The binder, a nanobody, covers a helical stretch and the neighboring loops of a DUF2093 domain-containing protein from Pseudomonadota, a surface that mixes aliphatic and aromatic side chains with polar and acidic ones. All structures and binding outcomes described here are computed, not measured.

Target sequence: MLNKLGLSGHGEAKVEYLDGDFRIISPGAYVLCAVTGERIPLEQLSLWSVDRQEAYATPQIALERTFPNAAKKKA

Starting design: QLQLVESGGGLVQAGGSMRLSCAASGTSNTNAMGWHRQAPGKQRELVAKVLFGVTEYDDSVKGRFTISRDNTKNTVYLQMNSLKVEDTAVYYCAAGRIFKSSWSYWGQGTQVTVSS

Co-folded model of the target and the binder:
């Protein structure tokens, strides 16, 4: 049960994101949202992408980042 | 295995309303659900999506279309109001796992035709 005990740190954790779980690589209290830079406490971390190895602060951010609309033509 | 089947399409006059249904067996709240459409000669485009009760819409349908999800029936709906001729397309239900970041599962599509 040592995987989650890495939450004892104070700074940014390093995390490997897996399908349905994550693994603490380096201890810390939070990760950063890849889109906004917002701190996400590890006990609240529930949204991430395995392919991008990124965490997201909210479902709206996750939807925008991982399920974008079709590529739009730009002027 | 995840299975998606659309229904509810058909012919409707401009200004009218229609509700599409997607029977989405095998899905859970960890699946994003979306409706896409493909008009003749055009690329398939995302119309509406939902994850954990948060919804998002393409600008072309904002205020007119509503996506909703009934997890107890594993069903996703698209309520389409104030339909326009340009809404004519084949509509597809799609699902993806939030951790894999892709629309991996697709239905067969249902035709919606809006006449003036």
């Amino acid at each position: 049960m040592l995987n989650k005990l890495g939450l004892s740190g104070h700074g940014e954790a390093k995390v490997e994101y897996l399908d349905g779980d994550f693994r603490i690589i380096s201890p810390g209290a939070y990760v950063l949202c890849a889109v906004t830079g917002e701190r996400i406490p590890l006990e609240q971390l529930s949204l991430w992408s395995v392919d991008r190895q990124e965490a997201y602060a909210t479902p709206q951010i996750a939807l925008e980042r991982t399920f974008p609309n079709a590529a739009k033509k730009k002027a | 295995q995840l299975q998606l089947v659309e229904s509810g399409g058909g012919l409707v006059q401009a200004g009218g309303s229609m509700r599409l249904s997607c029977a989405a067996s095998g899905t859970s709240n960890t699946n994003a659900m979306g409706w896409h459409r493909q008009a003749p000669g055009k690329q398939r485009e995302l119309v509406a999506k939902v994850l954990f009760g948060v919804t998002e819409y393409d600008d072309s349908v904002k205020g007119r279309f509503t996506i909703s999800r009934d997890n107890t029936k594993n069903t996703v709906y698209l309520q389409m109001n104030s339909l326009k001729v340009e809404d004519t397309a084949v509509y597809y239900c799609a699902a993806g796992r939030i951790f894999k970041s892709s629309w991996s599962y697709w239905g067969q599509g249902t035709q919606v035709t809006v006449s003036s």

Residues are numbered sequentially along each chain, not by an antibody scheme. At the start, the binder's CDR2 lies against the target's helix around P59 and L63, while CDR3 reaches the target's loops at D19, G20 and W48 to V50. Each trial is compared with the baseline, the best design up to that point, and every substitution is in the binder.

## Trial 1: K100Q

K100Q, in CDR3, is predicted to be neutral. The lysine only grazes the target's D19 and D51, whereas glutamine forms a hydrogen bond with D19. The new bond may just offset the loss of a positive charge near two aspartates. The baseline keeps K100.

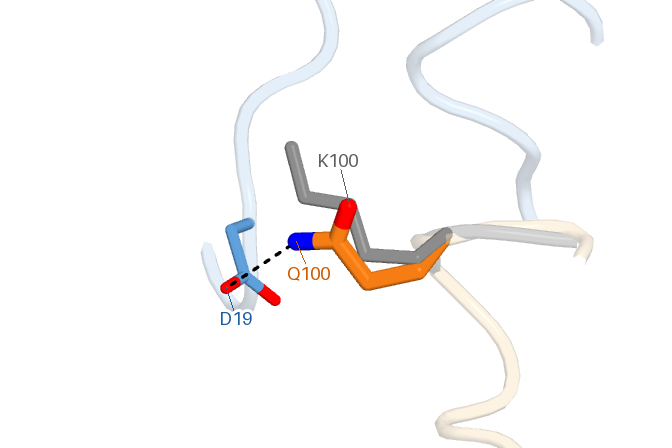
K100Q beside the target's D19, with the old side chain in gray, the new one in orange and the target in blue. Only one of the repeated predictions is pictured each time, with dashes for its possible hydrogen bonds; the description keeps to bonds found in a majority of the models.

## Trial 2: A32Y

A32Y, in CDR1, comes out behind in the prediction. Alanine rests against the target's F67, and the tyrosine variant cannot be placed reliably. A large aromatic ring may not fit here, although there are no dependable contacts to confirm it. Alanine stays.

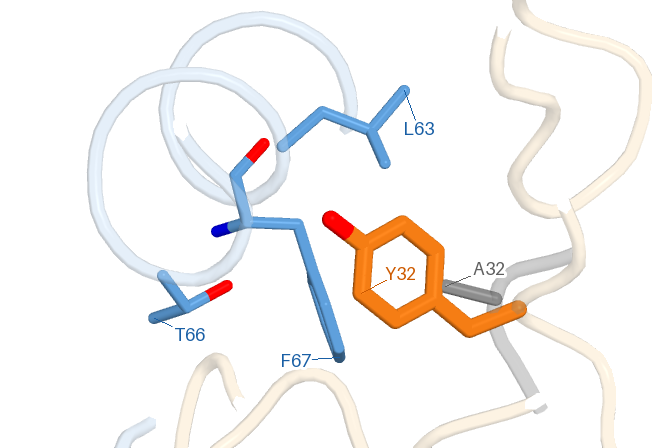
A32Y laid onto the baseline's pose, with the target's L63, T66 and F67.

## Trial 3: E56Y

The CDR2 substitution E56Y is predicted to be harmless, but brings no gain. Glutamate lies against the target's E64, putting like charges together. Tyrosine removes that pairing and instead contacts and hydrogen-bonds to the target's N69. The contacts do not explain why this fails to help, and E56 remains.

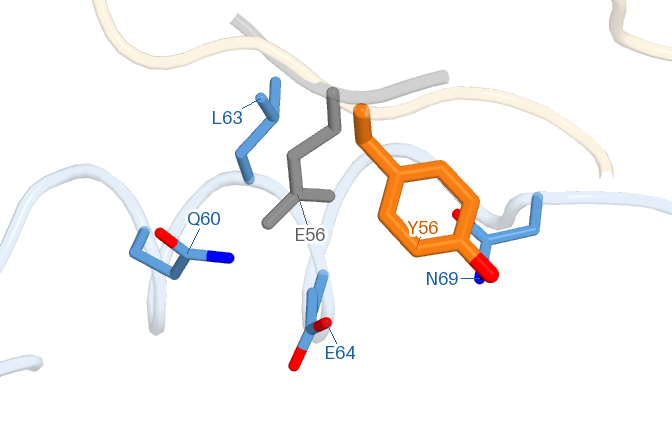
E56Y with the target's Q60, L63, E64 and N69.

## Trial 4: R97S

R97S, in CDR3, is predicted to stabilize the complex and enters the baseline. Arginine forms a salt bridge with the target's D19, while serine only brushes D19 and F67. Nearby, the binder's L51 gains contact with the target's P59, and its I98 with the target's L47, though its F99 loses D19. The smaller residue may let hydrophobic neighbors settle well enough to outweigh the salt bridge.

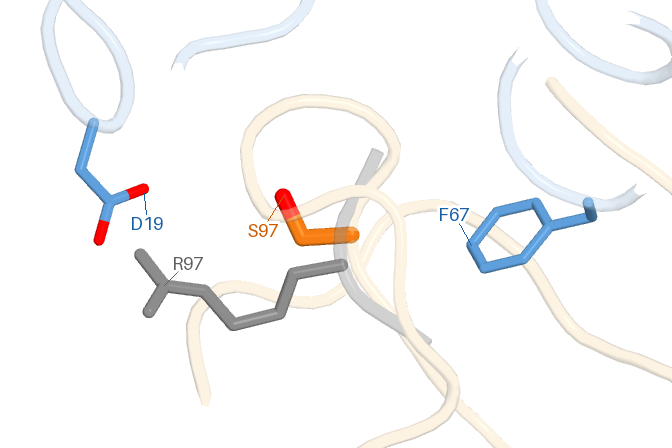
R97S near the target's D19 and F67.

## Trial 5: S97N and F99M

Together, the CDR3 substitutions S97N and F99M are computed to be unfavorable. Asparagine, like serine, hardly reaches the target. Phenylalanine lies against the target's G20 and W48 and shares a backbone hydrogen bond with V50. Methionine keeps that bond, contacts the target's D19, W48 and V50, and bonds through its backbone to S49 and D51, while the binder's K100 loses D19. Losing the ring against G20 may outweigh the added bonds, but neither substitution is isolated. Both are dropped.

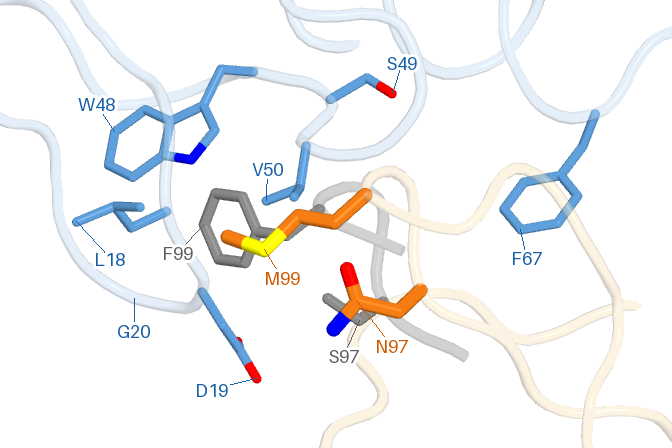
S97N and F99M among the target's D19, G20, W48, S49, V50 and F67.

## Trial 6: A32I

A32I is predicted to be strongly deleterious on this baseline and is not kept. Alanine touches the target's F67, but the isoleucine variant yields no trustworthy binding pose. With its present neighbors, this CDR1 position may lack room for a branched side chain.

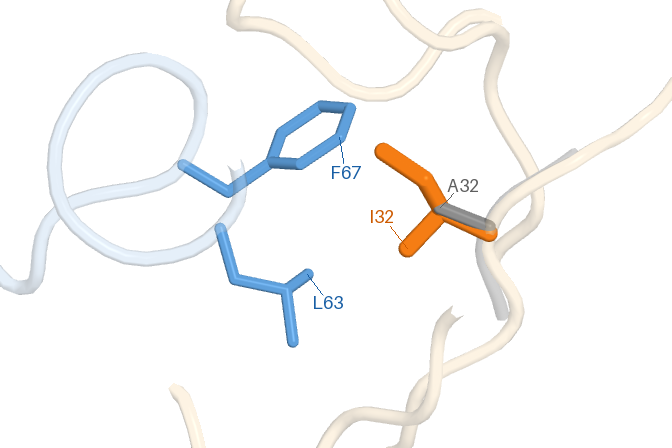
A32I overlaid on the baseline's pose, beside the target's L63 and F67.

## Trial 7: K49V and D58Y

K49V and D58Y, both in CDR2, come out ahead in the prediction and are carried forward. Valine keeps lysine's contact with the target's L63 but gives up its hydrogen bond to the F67 backbone. Tyrosine lies against the target's N69 and A70, where aspartate scarcely reaches N69. The binder's I98 shifts from the target's L47 to A62 and L63, while the binder's A32 and E56 lose their packing against the target's F67 and E64, respectively. Uncharged side chains plausibly suit this helical face better, but the credit belongs to the pair.

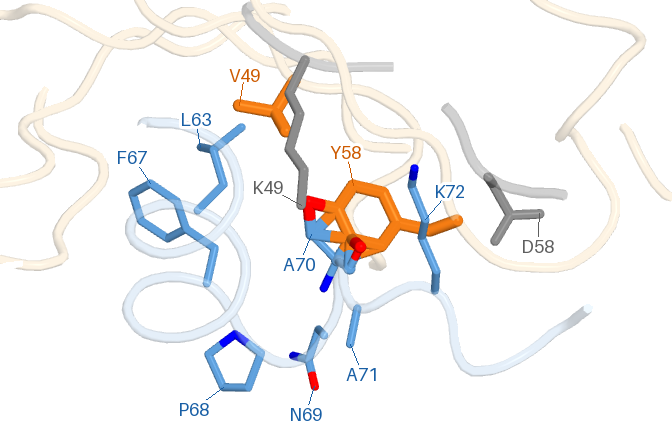
K49V and D58Y along the target's L63, F67, N69 and A70.

## Trial 8: I98N and W103I

Combining I98N and W103I in CDR3 is predicted to destabilize the complex severely. In the baseline, I98 sits against the target's A62, L63, T66 and F67, and the binder's W103 also meets F67. The variant has no reliable pose. Loss of hydrophobic surface is a likely cause, though this trial cannot divide the blame. Neither substitution is kept.

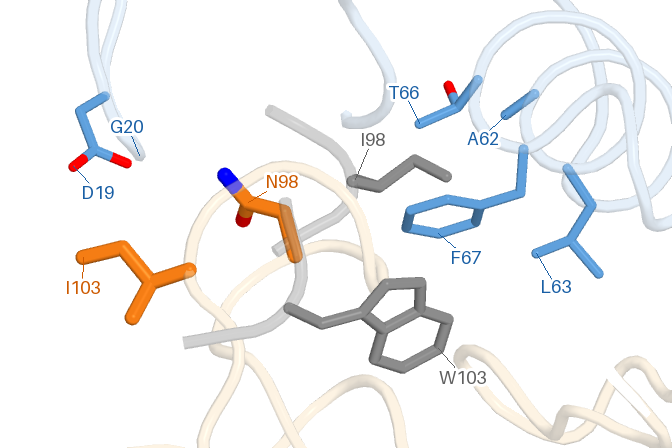
I98N and W103I laid onto the baseline's pose, with the target's A62, L63, T66 and F67.

## Trial 9: Y58W

Y58W is predicted to be harmful, so tyrosine stays in CDR2. Tyrosine contacts the target's N69 and A70, while tryptophan keeps N69 and exchanges A70 for F67. The larger ring may fit this end of the site less well, but the contacts alone give no clear reason.

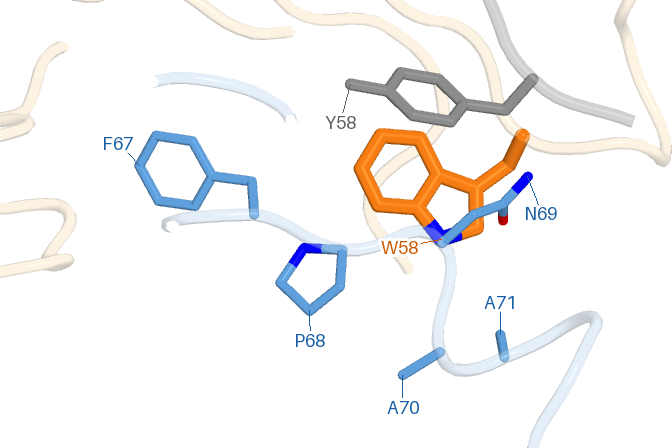
Y58W beside the target's F67, N69 and A70.

## Trial 10: F99V

With F99V, the design falls far behind in the prediction. Phenylalanine spans the target's G20 and W48 from CDR3, and the valine variant cannot be positioned with confidence. A short, branched side chain probably cannot cover the surface that a flat ring does. The baseline is unchanged.

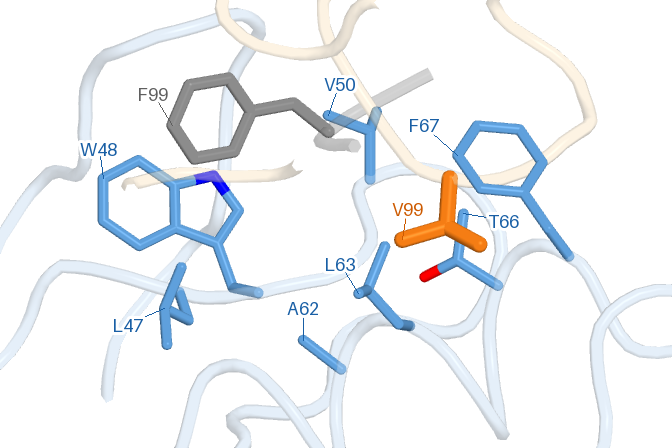
F99V overlaid on the baseline's pose, near the target's L47, W48 and V50.

## Trial 11: I98P

I98P is computed to be highly unfavorable and is discarded. Isoleucine contacts the target's A62, L63, T66 and F67, whereas proline leaves the binding pose uncertain. Proline offers less reach, restricts the backbone and lacks an amide hydrogen, so it may disturb both the packing and the shape of CDR3.

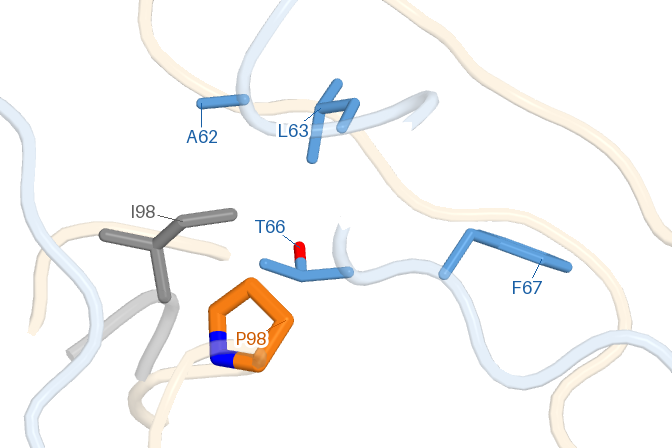
I98P with the target's A62, L63, T66 and F67.

## Trial 12: F99Y

F99Y comes out level with the baseline in the prediction. Tyrosine preserves the contacts with the target's G20 and W48 and the backbone bond with V50, and adds a hydrogen bond to the target's S46 backbone. The shared ring appears to be what matters, with the new bond perhaps only repaying the cost of taking a hydroxyl out of water. F99 stays.

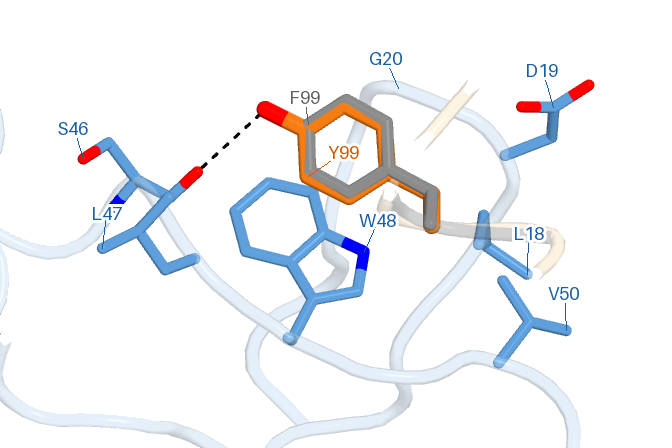
F99Y among the target's G20, S46, W48 and V50.

## Trial 13: F99K

F99K is predicted to be very harmful and is set aside. It removes the ring that lies on the target's G20 and W48, and no dependable pose emerges. A flexible, charged chain seems a poor replacement for an aromatic face, even with the target's acidic D19 nearby.

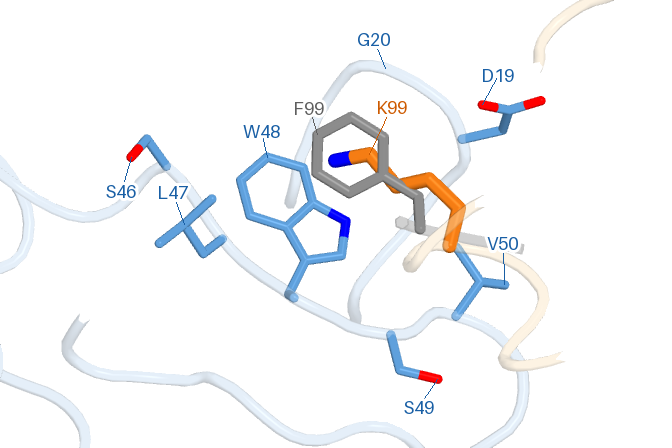
F99K near the target's D19, G20, W48 and V50.

## Trial 14: V49D

V49D, in CDR2, is predicted to destabilize the complex. Both side chains touch the target's L63, but aspartate sets a carboxylate against that hydrophobic residue, probably at a cost in lost hydration. The binder's E56 also returns to the target's E64, and its I98 slips from the target's A62 and L63 back to L47. Valine is retained.

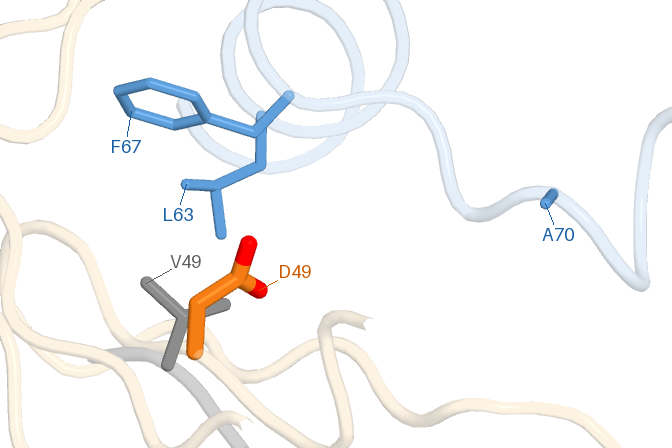
V49D with the target's L63, F67 and A70.

## Trial 15: A32I

On the current baseline, A32I is predicted to be beneficial and is adopted. Alanine now only skims the target's F67, and isoleucine restores packing there, while the binder's I98 loses contact with the target's L63 and F67. The same substitution is predicted to be strongly deleterious in trial 6, and the two baselines differ only by K49V and D58Y. That pair may open a space beside F67 that isoleucine can fill.

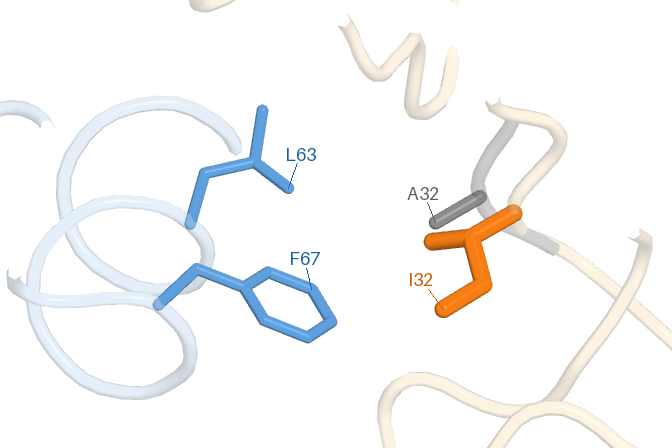
A32I beside the target's L63 and F67.

## Trial 16: I98N

On its own, I98N is computed to be strongly unfavorable. Isoleucine rests on the target's A62 and T66, whereas asparagine leaves the helix to touch W48 and hydrogen-bond to the G20 backbone. The binder's I32 and Y58 both lose the target's F67, and new contacts from the binder's L46, E56 and F99 apparently do not compensate. This suggests that I98, which is kept, helps position the wider interface.

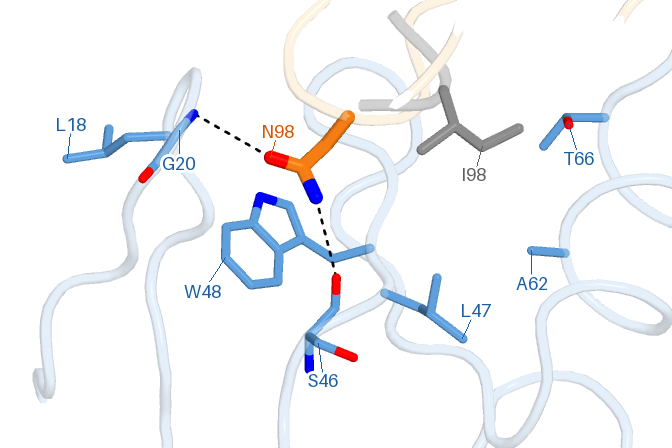
I98N among the target's G20, W48, A62 and T66.

## Trial 17: T55F and K100H

The pairing of T55F in CDR2 with K100H in CDR3 is predicted to be deleterious. Threonine lightly touches the target's Q60 and L63, but phenylalanine finds no lasting partner. Histidine keeps lysine's contact with the target's D19 and adds V50. An unused hydrophobic ring or reduced positive charge near D19 could be responsible. Neither substitution is carried forward.

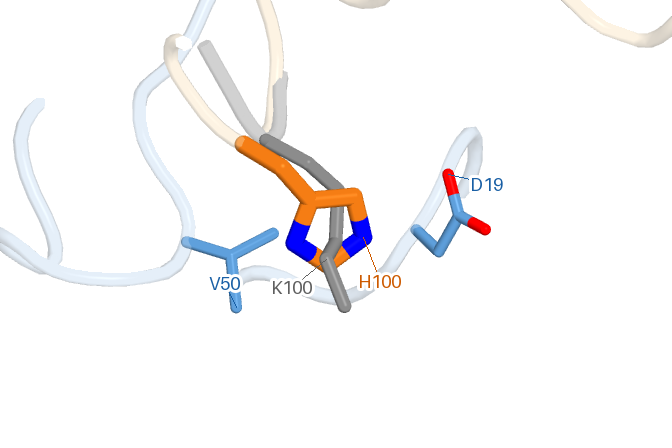
K100H next to the target's D19 and V50.

## Trial 18: Y57I and I98Y

Y57I in CDR2 and I98Y in CDR3 together come out far behind in the prediction. Position 57, which has no steady partner in the baseline, gains a backbone hydrogen bond to the target's N69. Tyrosine at 98 keeps the target's A62 and T66, hydrogen-bonds to both and reaches the target's Y56. These added contacts do not explain the result. The ring may strain CDR3, or the binder's Y57 may support its own fold. The baseline stands.

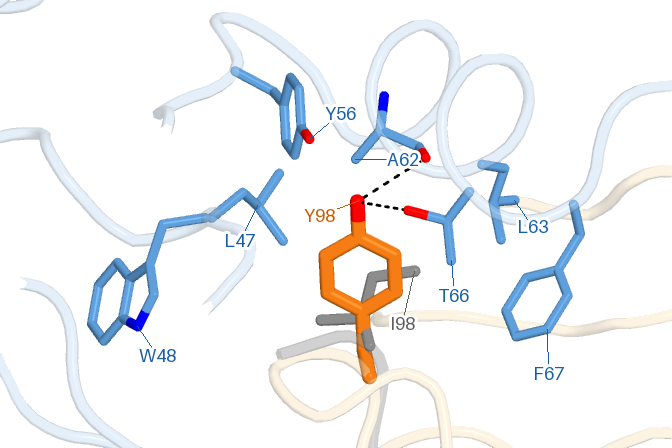
I98Y with the target's Y56, A62 and T66.

## Trial 19: Y58R and S101E

Y58R in CDR2, combined with S101E in CDR3, is predicted to be harmful. Tyrosine lies against the target's F67 and N69 and hydrogen-bonds to the F67 backbone, while arginine only grazes N69 and A70. Serine hardly meets the target's T66, whereas glutamate packs against it, hydrogen-bonds to the target's S49 and forms a salt bridge with its R52. The loss at 58 may outweigh the additions at 101, though the two are not tested separately. Neither is kept.

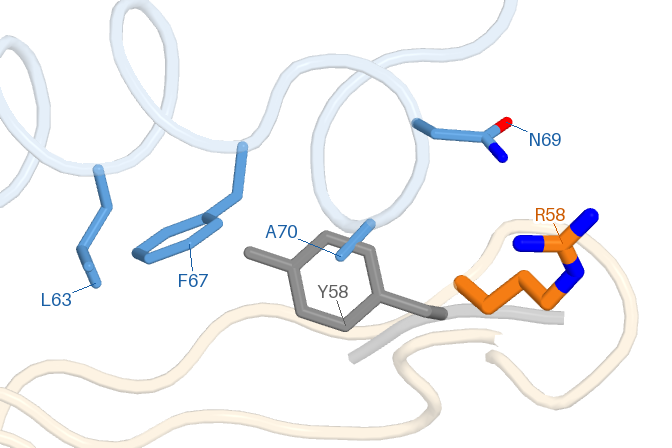
Y58R near the target's F67, N69 and A70.

## The best design and what the target favors

The best design is the baseline from trial 15, which carries A32I, K49V, D58Y and R97S and comes out far ahead of the start in the prediction. Its interface is modelled with confidence.

Final design: QLQLVESGGGLVQAGGSMRLSCAASGTSNTNIMGWHRQAPGKQRELVAVVLFGVTEYYDSVKGRFTISRDNTKNTVYLQMNSLKVEDTAVYYCAAGSIFKSSWSYWGQGTQVTVSS

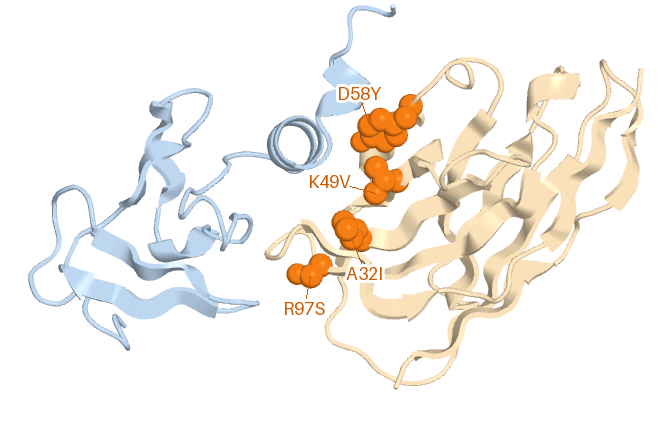
The whole final complex, with the target in pale blue, the binder in pale orange and side chains that differ from the start as orange spheres.

The predictions favor hydrophobic coverage of the target's helical face and the adjoining F67. The binder's V49, L51 and V54 cover the target's P59, Q60 and L63, and its F52 meets the target's L47. Its I32, L46, Y58 and W103 surround the target's F67. Valine is preferred to aspartate at 49, and tyrosine to tryptophan at 58. Isoleucine at 32 is favored only with V49 and Y58 present, so added bulk there needs judging in context.

In CDR3, the predictions favor isoleucine at 98 against the target's A62 and T66, and phenylalanine or tyrosine at 99 against the target's G20 and W48, with a backbone bond to V50. At 97, a small serine is preferred to a salt-bridging arginine. The clearest things to avoid are asparagine or proline at 98 and valine or lysine at 99. Extra hydrogen bonds at 56, 99 and 100 bring no predicted gain, so preserving the hydrophobic and aromatic fit should come before adding polar contacts.